# Substitutions in a minibinder against a carrier domain-containing protein

The target was a carrier domain-containing protein from Echinimonadaceae.

Target sequence: MTLSSSQLNQLTNILQQLLPGHAIEQWTDDTGLIGDIPEFDSMMLTNLLTAIEDVYQIEIDEAELSMDDFEDWGSLQQLTARLIHH

Starting binder sequence: SNLDRARGVVAAFAEEAPKLDAEGLFDRFVASLDRVSELEANDPELNDAISRLYAELRFQGVLIYRAAAREIRRNQ

Here is the predicted structure of the unmutated complex.
Amino acid sequence: MTLSSSQLNQLTNILQQLLPGHAIEQWTDDTGLIGDIPEFDSMMLTNLLTAIEDVYQIEIDEAELSMDDFEDWGSLQQLTARLIHH
Amino acid sequence: SNLDRARGVVAAFAEEAPKLDAEGLFDRFVASLDRVSELEANDPELNDAISRLYAELRFQGVLIYRAAAREIRRNQ
């Protein structure tokens, strides 16, 4: 499963709002998140999950999440696709 | 090896953590940390395992908090 262009734009916009000092449009699938970006802390994770729920109009089941899902930009995209198509 | 054992401890913690409440999560974390800390000290890869246990604890704490906050809102 992958995100549509529209869905990817939505996720990119979320990250742009949460990480205004980062050039999200320059990220690759291998760009690290948890453990690599200092701003990607517990508060950021909370805000990101809430934004995903709001933008895509879904309710996330936390039991479906793993820390590996937030390892890099590509993993986050795959997680989001999984959550949307659930 | 001690590295394989440490990686196994981290993997087991990560697998079990989503199934635990806050008290169980903390108890399992302490046990996992004790297990890894008893392996050879000063091995940089063992220090990495300890760091990953802490990261996993923080991650699961966020998830538990979110679930609790959602339940409170629903009861209002």

All structures and outcomes below were predicted by modeling, and none was tested experimentally.

## 1. L63R

Modeling suggested that, with L63R, the binder lost much of its affinity relative to the starting design, the first template. Leu63, in binder helix 3, had packed against target Glu62 and Leu65, whereas the variant could not be placed reliably on the target. A long, charged side chain probably fitted this site poorly, despite the nearby glutamate.

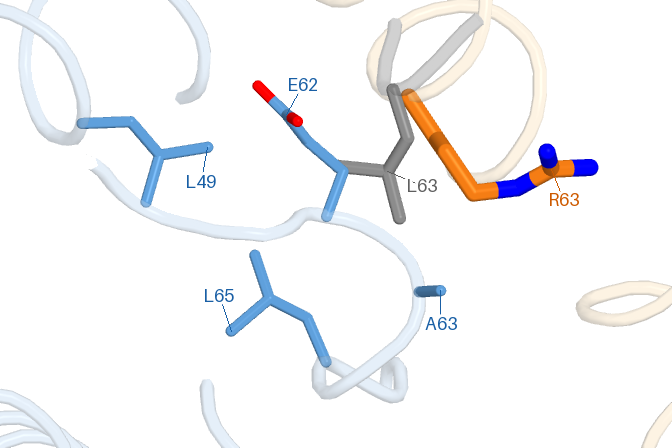
L63R near target Leu49, Glu62 and Leu65, with the old side chain gray, the new one orange and target residues blue. In every panel, a dashed line is a polar contact in that particular model; only those that persist from model to model count as bonds in the text.

## 2. E56A + R74V

E56A + R74V weakened predicted affinity. In helix 3, Glu56 had only grazed target Met67, while Arg74 had formed a salt bridge with target Glu59. No dependable complex emerged. Both replacements were short and uncharged, but their effects could not be separated.

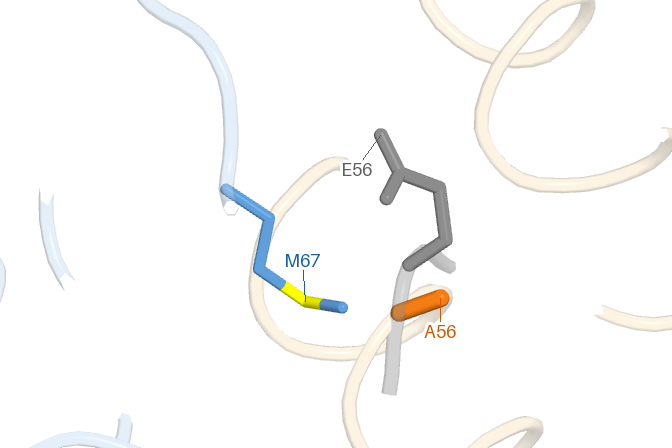
E56A beside target Met67.

## 3. L53E + A55R + A67P

For L53E + A55R + A67P, computed binding was much worse. Of these helix 3 residues, Leu53 had made no lasting contact, Ala55 had rested on target Met67, and Ala67 had brushed target Glu62. The variant's placement was uncertain. Proline lacks the backbone NH needed within a helix, making Pro67 a plausible but unproven cause.

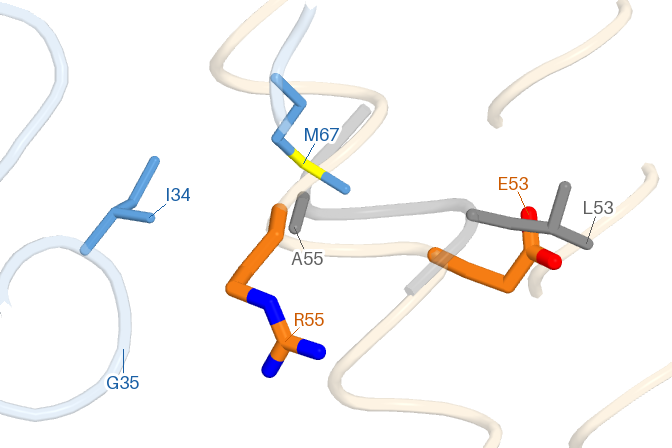
A55R and L53E, with target Ile34, Gly35 and Met67.

## 4. F59M + R66V

The model indicated that F59M + R66V greatly loosened binding, leaving no well-defined complex. Binder Phe59 had nestled among target Leu45, Leu65, Ser66, Met67 and Phe70. Binder Arg66 had lain against target Leu49, hydrogen-bonded to Thr50 and formed salt bridges with Glu53 and Glu62. Methionine lacks the ring's broad, rigid face, and valine can make neither kind of polar bond, so either could have contributed.

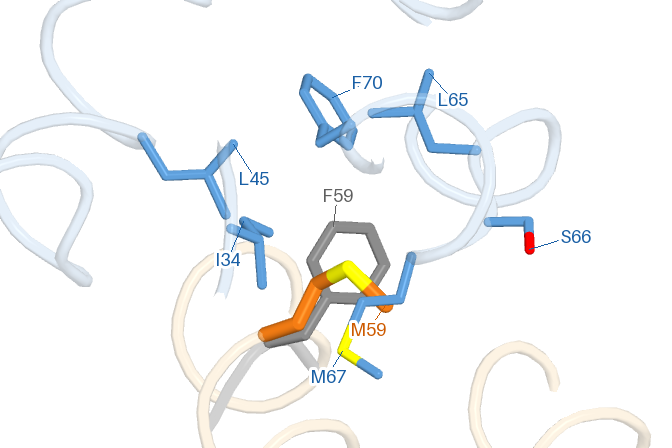
F59M overlaid on the template's pose, among target Leu45, Leu65, Met67 and Phe70.

## 5. L63I

L63I was predicted to make the binder less sticky toward the target. Leucine's packing against target Glu62 and Leu65 gave way to an uncertain binding arrangement. Isoleucine is similarly hydrophobic but branches closer to the backbone, which suggested that shape mattered here.

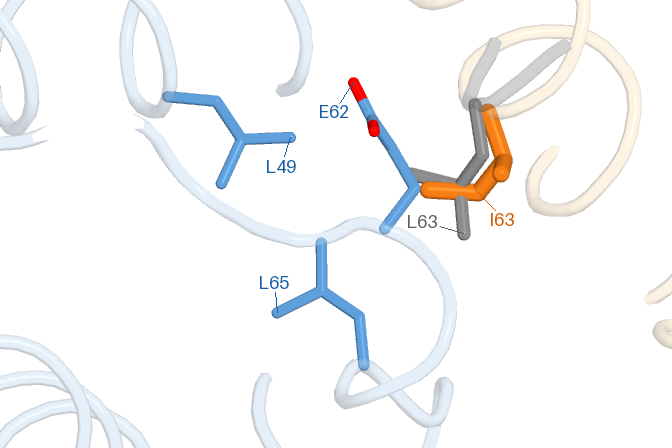
L63I near target Leu49, Glu62 and Leu65.

## 6. A55M

With A55M, the binder gained modeled affinity. Ala55 had touched only target Met67, while the longer methionine also reached Gly35 in a target loop, probably covering surface that alanine left exposed. Binder Arg66 also gained packing against target Glu62. This variant became the template.

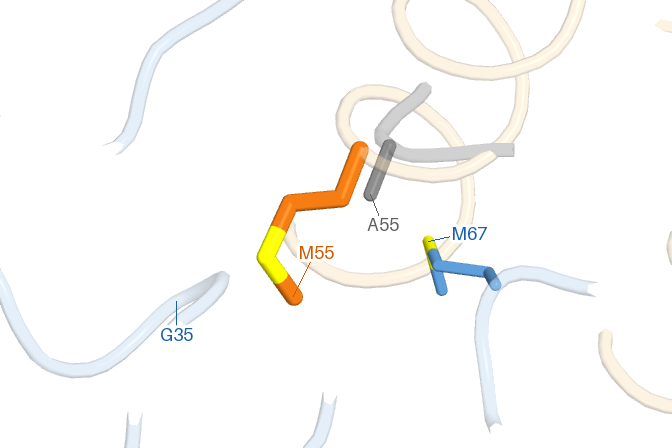
A55M beside target Gly35 and Met67.

## 7. F59H + V62S + R70Y

F59H + V62S + R70Y sharply weakened predicted affinity, and no reliable complex was obtained. Histidine put a polar ring in Phe59's largely hydrophobic site. Serine replaced Val62, which had packed against target Ser42, Leu45 and Thr46. Tyrosine removed the charge of Arg70, which had paired with target Glu53, Glu59 and Glu62 and hydrogen-bonded to the Ile60 backbone. Any of these could have been costly.

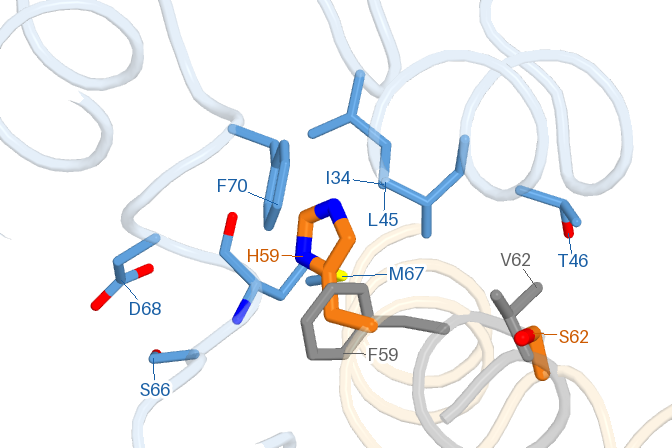
F59H and V62S overlaid on the template's pose, near target Leu45, Thr46, Met67 and Phe70.

## 8. L63F + A67V

Computed binding with L63F + A67V was far worse, and the binder's position became uncertain. Both substitutions added bulk where helix 3 met target Glu62, so crowding was a possible cause. Neither was isolated, but the result agreed with the earlier preference for leucine at binder position 63.

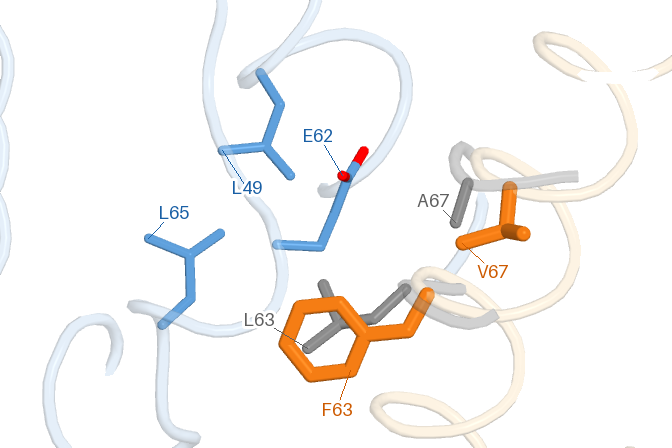
L63F and A67V near target Leu49, Glu62 and Leu65.

## 9. V9I + G61L

The modeled complex suggested that V9I + G61L tightened binding. Neither position 9 in helix 1 nor position 61 in helix 3 touched the target consistently, before or after, and binder Arg70 lost its hydrogen bond to the target Ile60 backbone. The contacts therefore did not explain the gain, although leucine favors helices more than glycine and may have steadied the fold. Both substitutions entered the template.

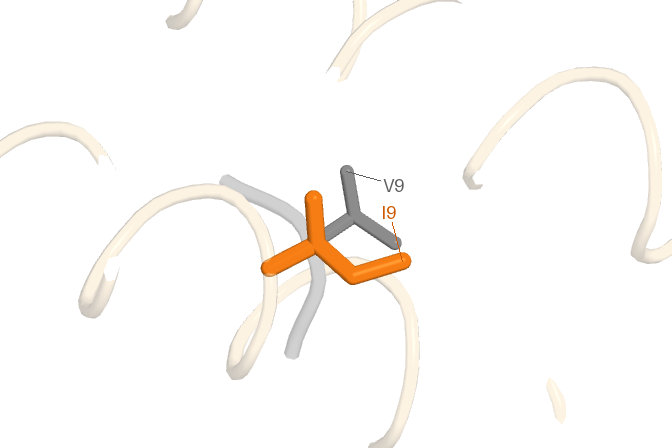
V9I, with no target residue close enough to be drawn.

## 10. R7K + L53E + M55R

R7K + L53E + M55R was predicted to make the binder much stickier. Binder positions 7 and 53 made no lasting target contact in either form. Met55 had by now lain against target Ile34, Gly35 and Met67, and Arg55 kept the Gly35 and Met67 contacts, presumably through its hydrocarbon stem. Binder helix 2 also joined the interface, with Phe26 and Phe29 against target Met43, and Leu33 against Ser42.

The broader interface may have explained the gain, but no single substitution could be credited. The variant became the template. Because Glu53 and Arg55 were accommodated here, Pro67 became the likelier culprit in variant 3.

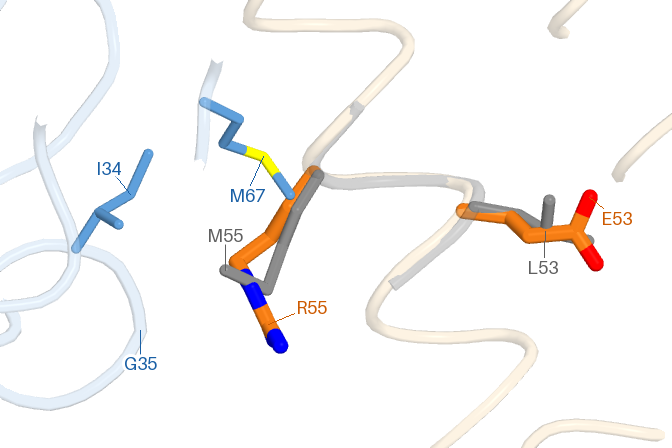
M55R and L53E, with target Ile34, Gly35 and Met67.

## 11. F59T + Y65T

Modeling suggested that F59T + Y65T cost the binder much of its affinity. In helix 3, Phe59 had filled its hydrophobic site and Tyr65 had leaned on target Thr46. The variant had no clear placement, perhaps because threonine was too small to stand in for the rings.

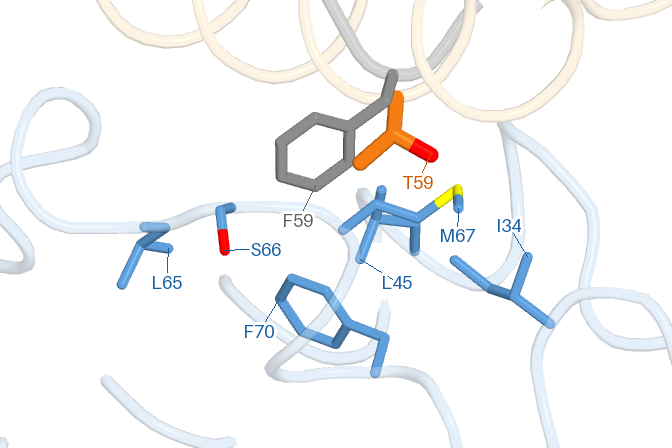
F59T among target Leu45, Leu65, Met67 and Phe70.

## 12. D4E + A12E

D4E + A12E left predicted affinity about the same. Both helix 1 positions lacked steady target contacts before and after, which probably explained the tolerance. The template was kept.

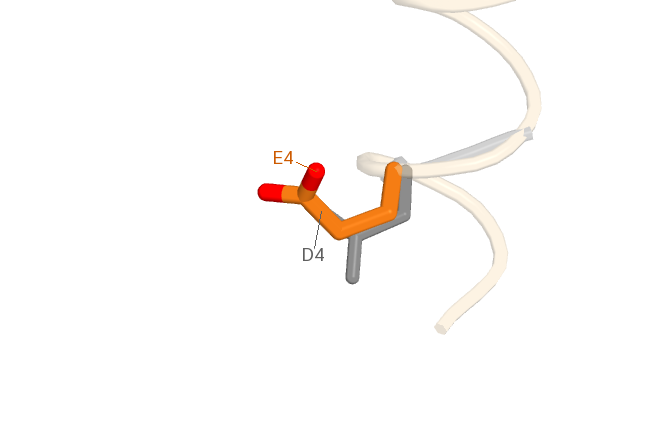
D4E, with no target residue close enough to be drawn.

## 13. F29K

With F29K, computed binding worsened. Phe29 in helix 2 had packed against target Met43, but lysine made no lasting contact. Binder Phe26 also lost Met43 and Tyr65 lost target Thr46, although Arg55 gained target Ile34. The ring apparently supported a hydrophobic cluster that a charged side chain could not maintain.

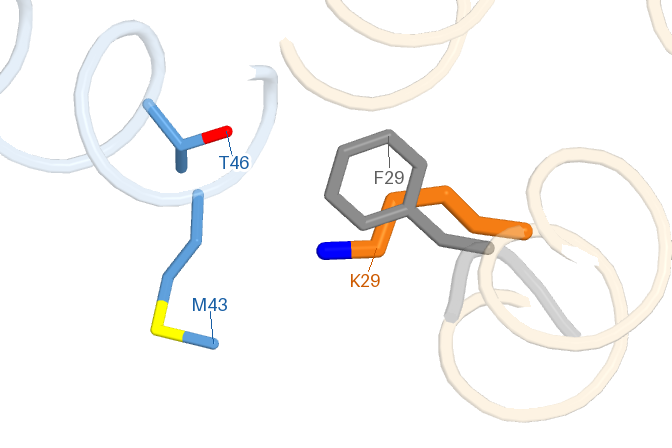
F29K near target Met43 and Thr46.

## 14. F29T + R55Y

The model indicated that F29T + R55Y loosened binding considerably. Binder Phe26 and position 29 again lost target Met43, and Val62 lost target Leu45. Tyr55 kept target Met67, traded Gly35 for Ile34 and hydrogen-bonded to the Phe40 backbone, while binder Arg52 gained a salt bridge with target Glu71. These new bonds apparently did not offset the lost packing, though tyrosine's own effect remained unknown.

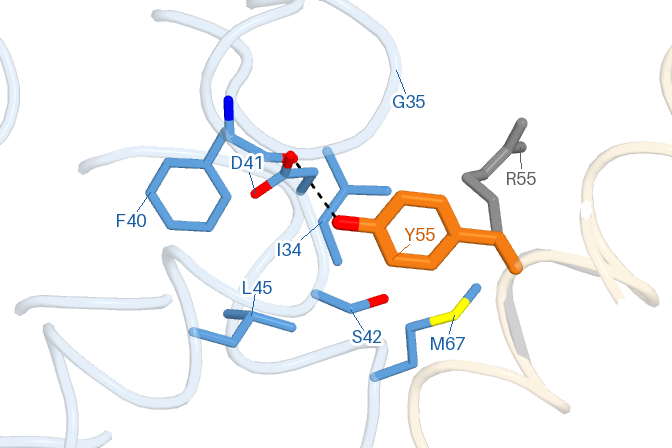
R55Y near target Ile34, Gly35, Phe40 and Met67.

## 15. R74K

R74K was predicted to make the binder neither appreciably more nor less sticky. Arginine's salt bridge with target Glu59 dwindled to a glancing contact with lysine. That bridge, near the end of helix 3, thus seemed dispensable, at least while the positive charge remained. The template stayed unchanged.

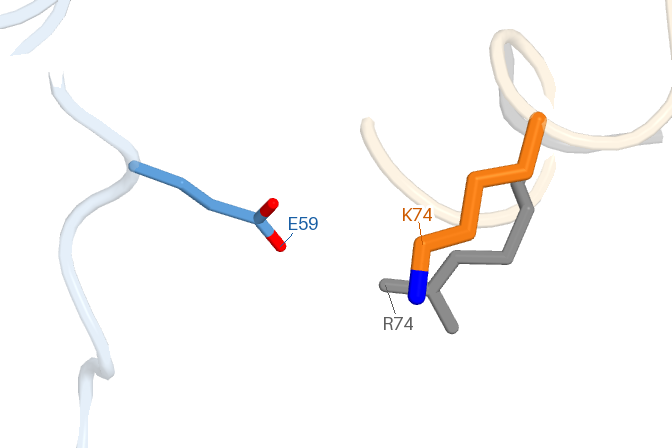
R74K beside target Glu59.

## 16. G8A

With G8A, the binder roughly retained its modeled affinity. Neither glycine nor alanine at this helix 1 position engaged the target, and any helix stabilization brought no evident benefit. The substitution was not adopted.

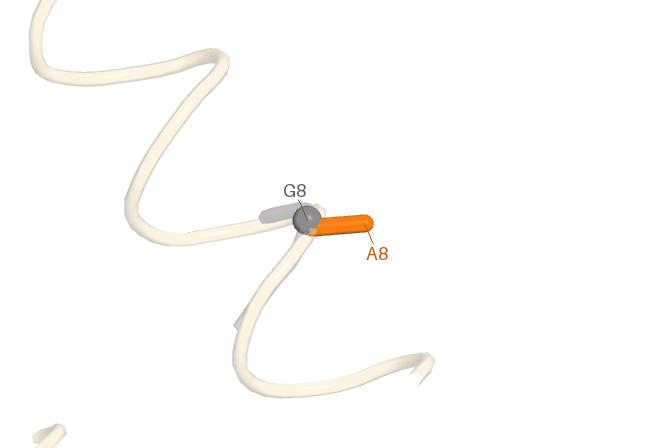
G8A, with no target residue close enough to be drawn.

## 17. E56K + R66K

E56K + R66K left predicted affinity essentially unchanged. Binder position 56 packed against target Met67 with either charge. Lys66 preserved arginine's contacts with target Leu49, Thr50 and Glu53, and still touched Glu62 but lost that salt bridge. Binder Arg55 gained target Ile34. Long side chains seemed adequate at both sites, and the template was retained.

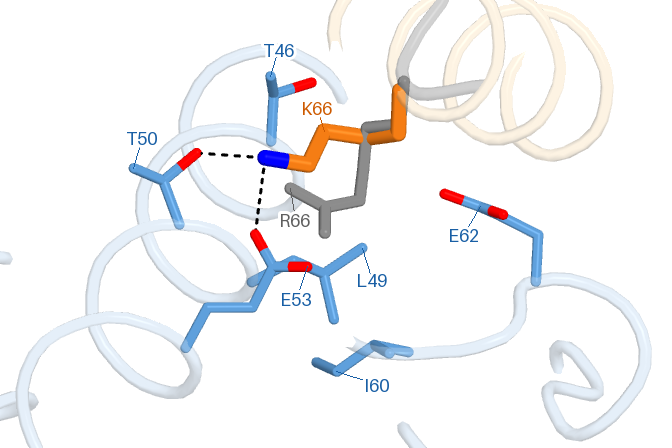
R66K near target Leu49, Thr50, Glu53 and Glu62.

## The final design and the target's preferences

Variant 10 was the best overall and was predicted to bind far better than the starting design. It carried R7K + V9I + L53E + A55R + G61L.

Final binder sequence: SNLDRAKGIVAAFAEEAPKLDAEGLFDRFVASLDRVSELEANDPELNDAISREYRELRFQLVLIYRAAAREIRRNQ

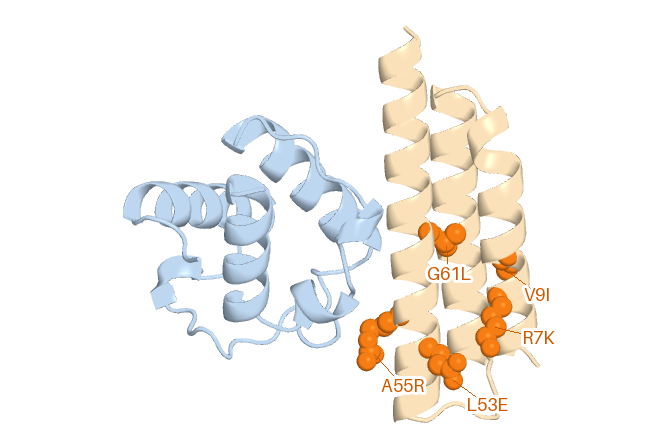
The final complex, with the target pale blue, the binder pale orange and side chains that differ from the start as orange spheres.

The predictions favored a hydrophobic center on binder helix 3: Phe59 among target Leu45, Leu65, Met67 and Phe70, flanked by Val62, Leu63 and Tyr65. Long, positive side chains suited the target's acidic edge, with arginine or lysine at binder position 66 facing Glu53 and Arg70 facing Glu59 and Glu62. Position 55 favored a long side chain, such as methionine or arginine, reaching target Gly35 and Met67. On helix 2, Phe26, Phe29 and Leu33 supplied hydrophobic cover for target Met43.

The models argued against replacing Leu63, even with isoleucine, or putting polar residues at position 29. Variants that replaced Phe59, removed the charge at position 66 or 70, or put proline in helix 3 also fared poorly, although those substitutions were only examined in combinations.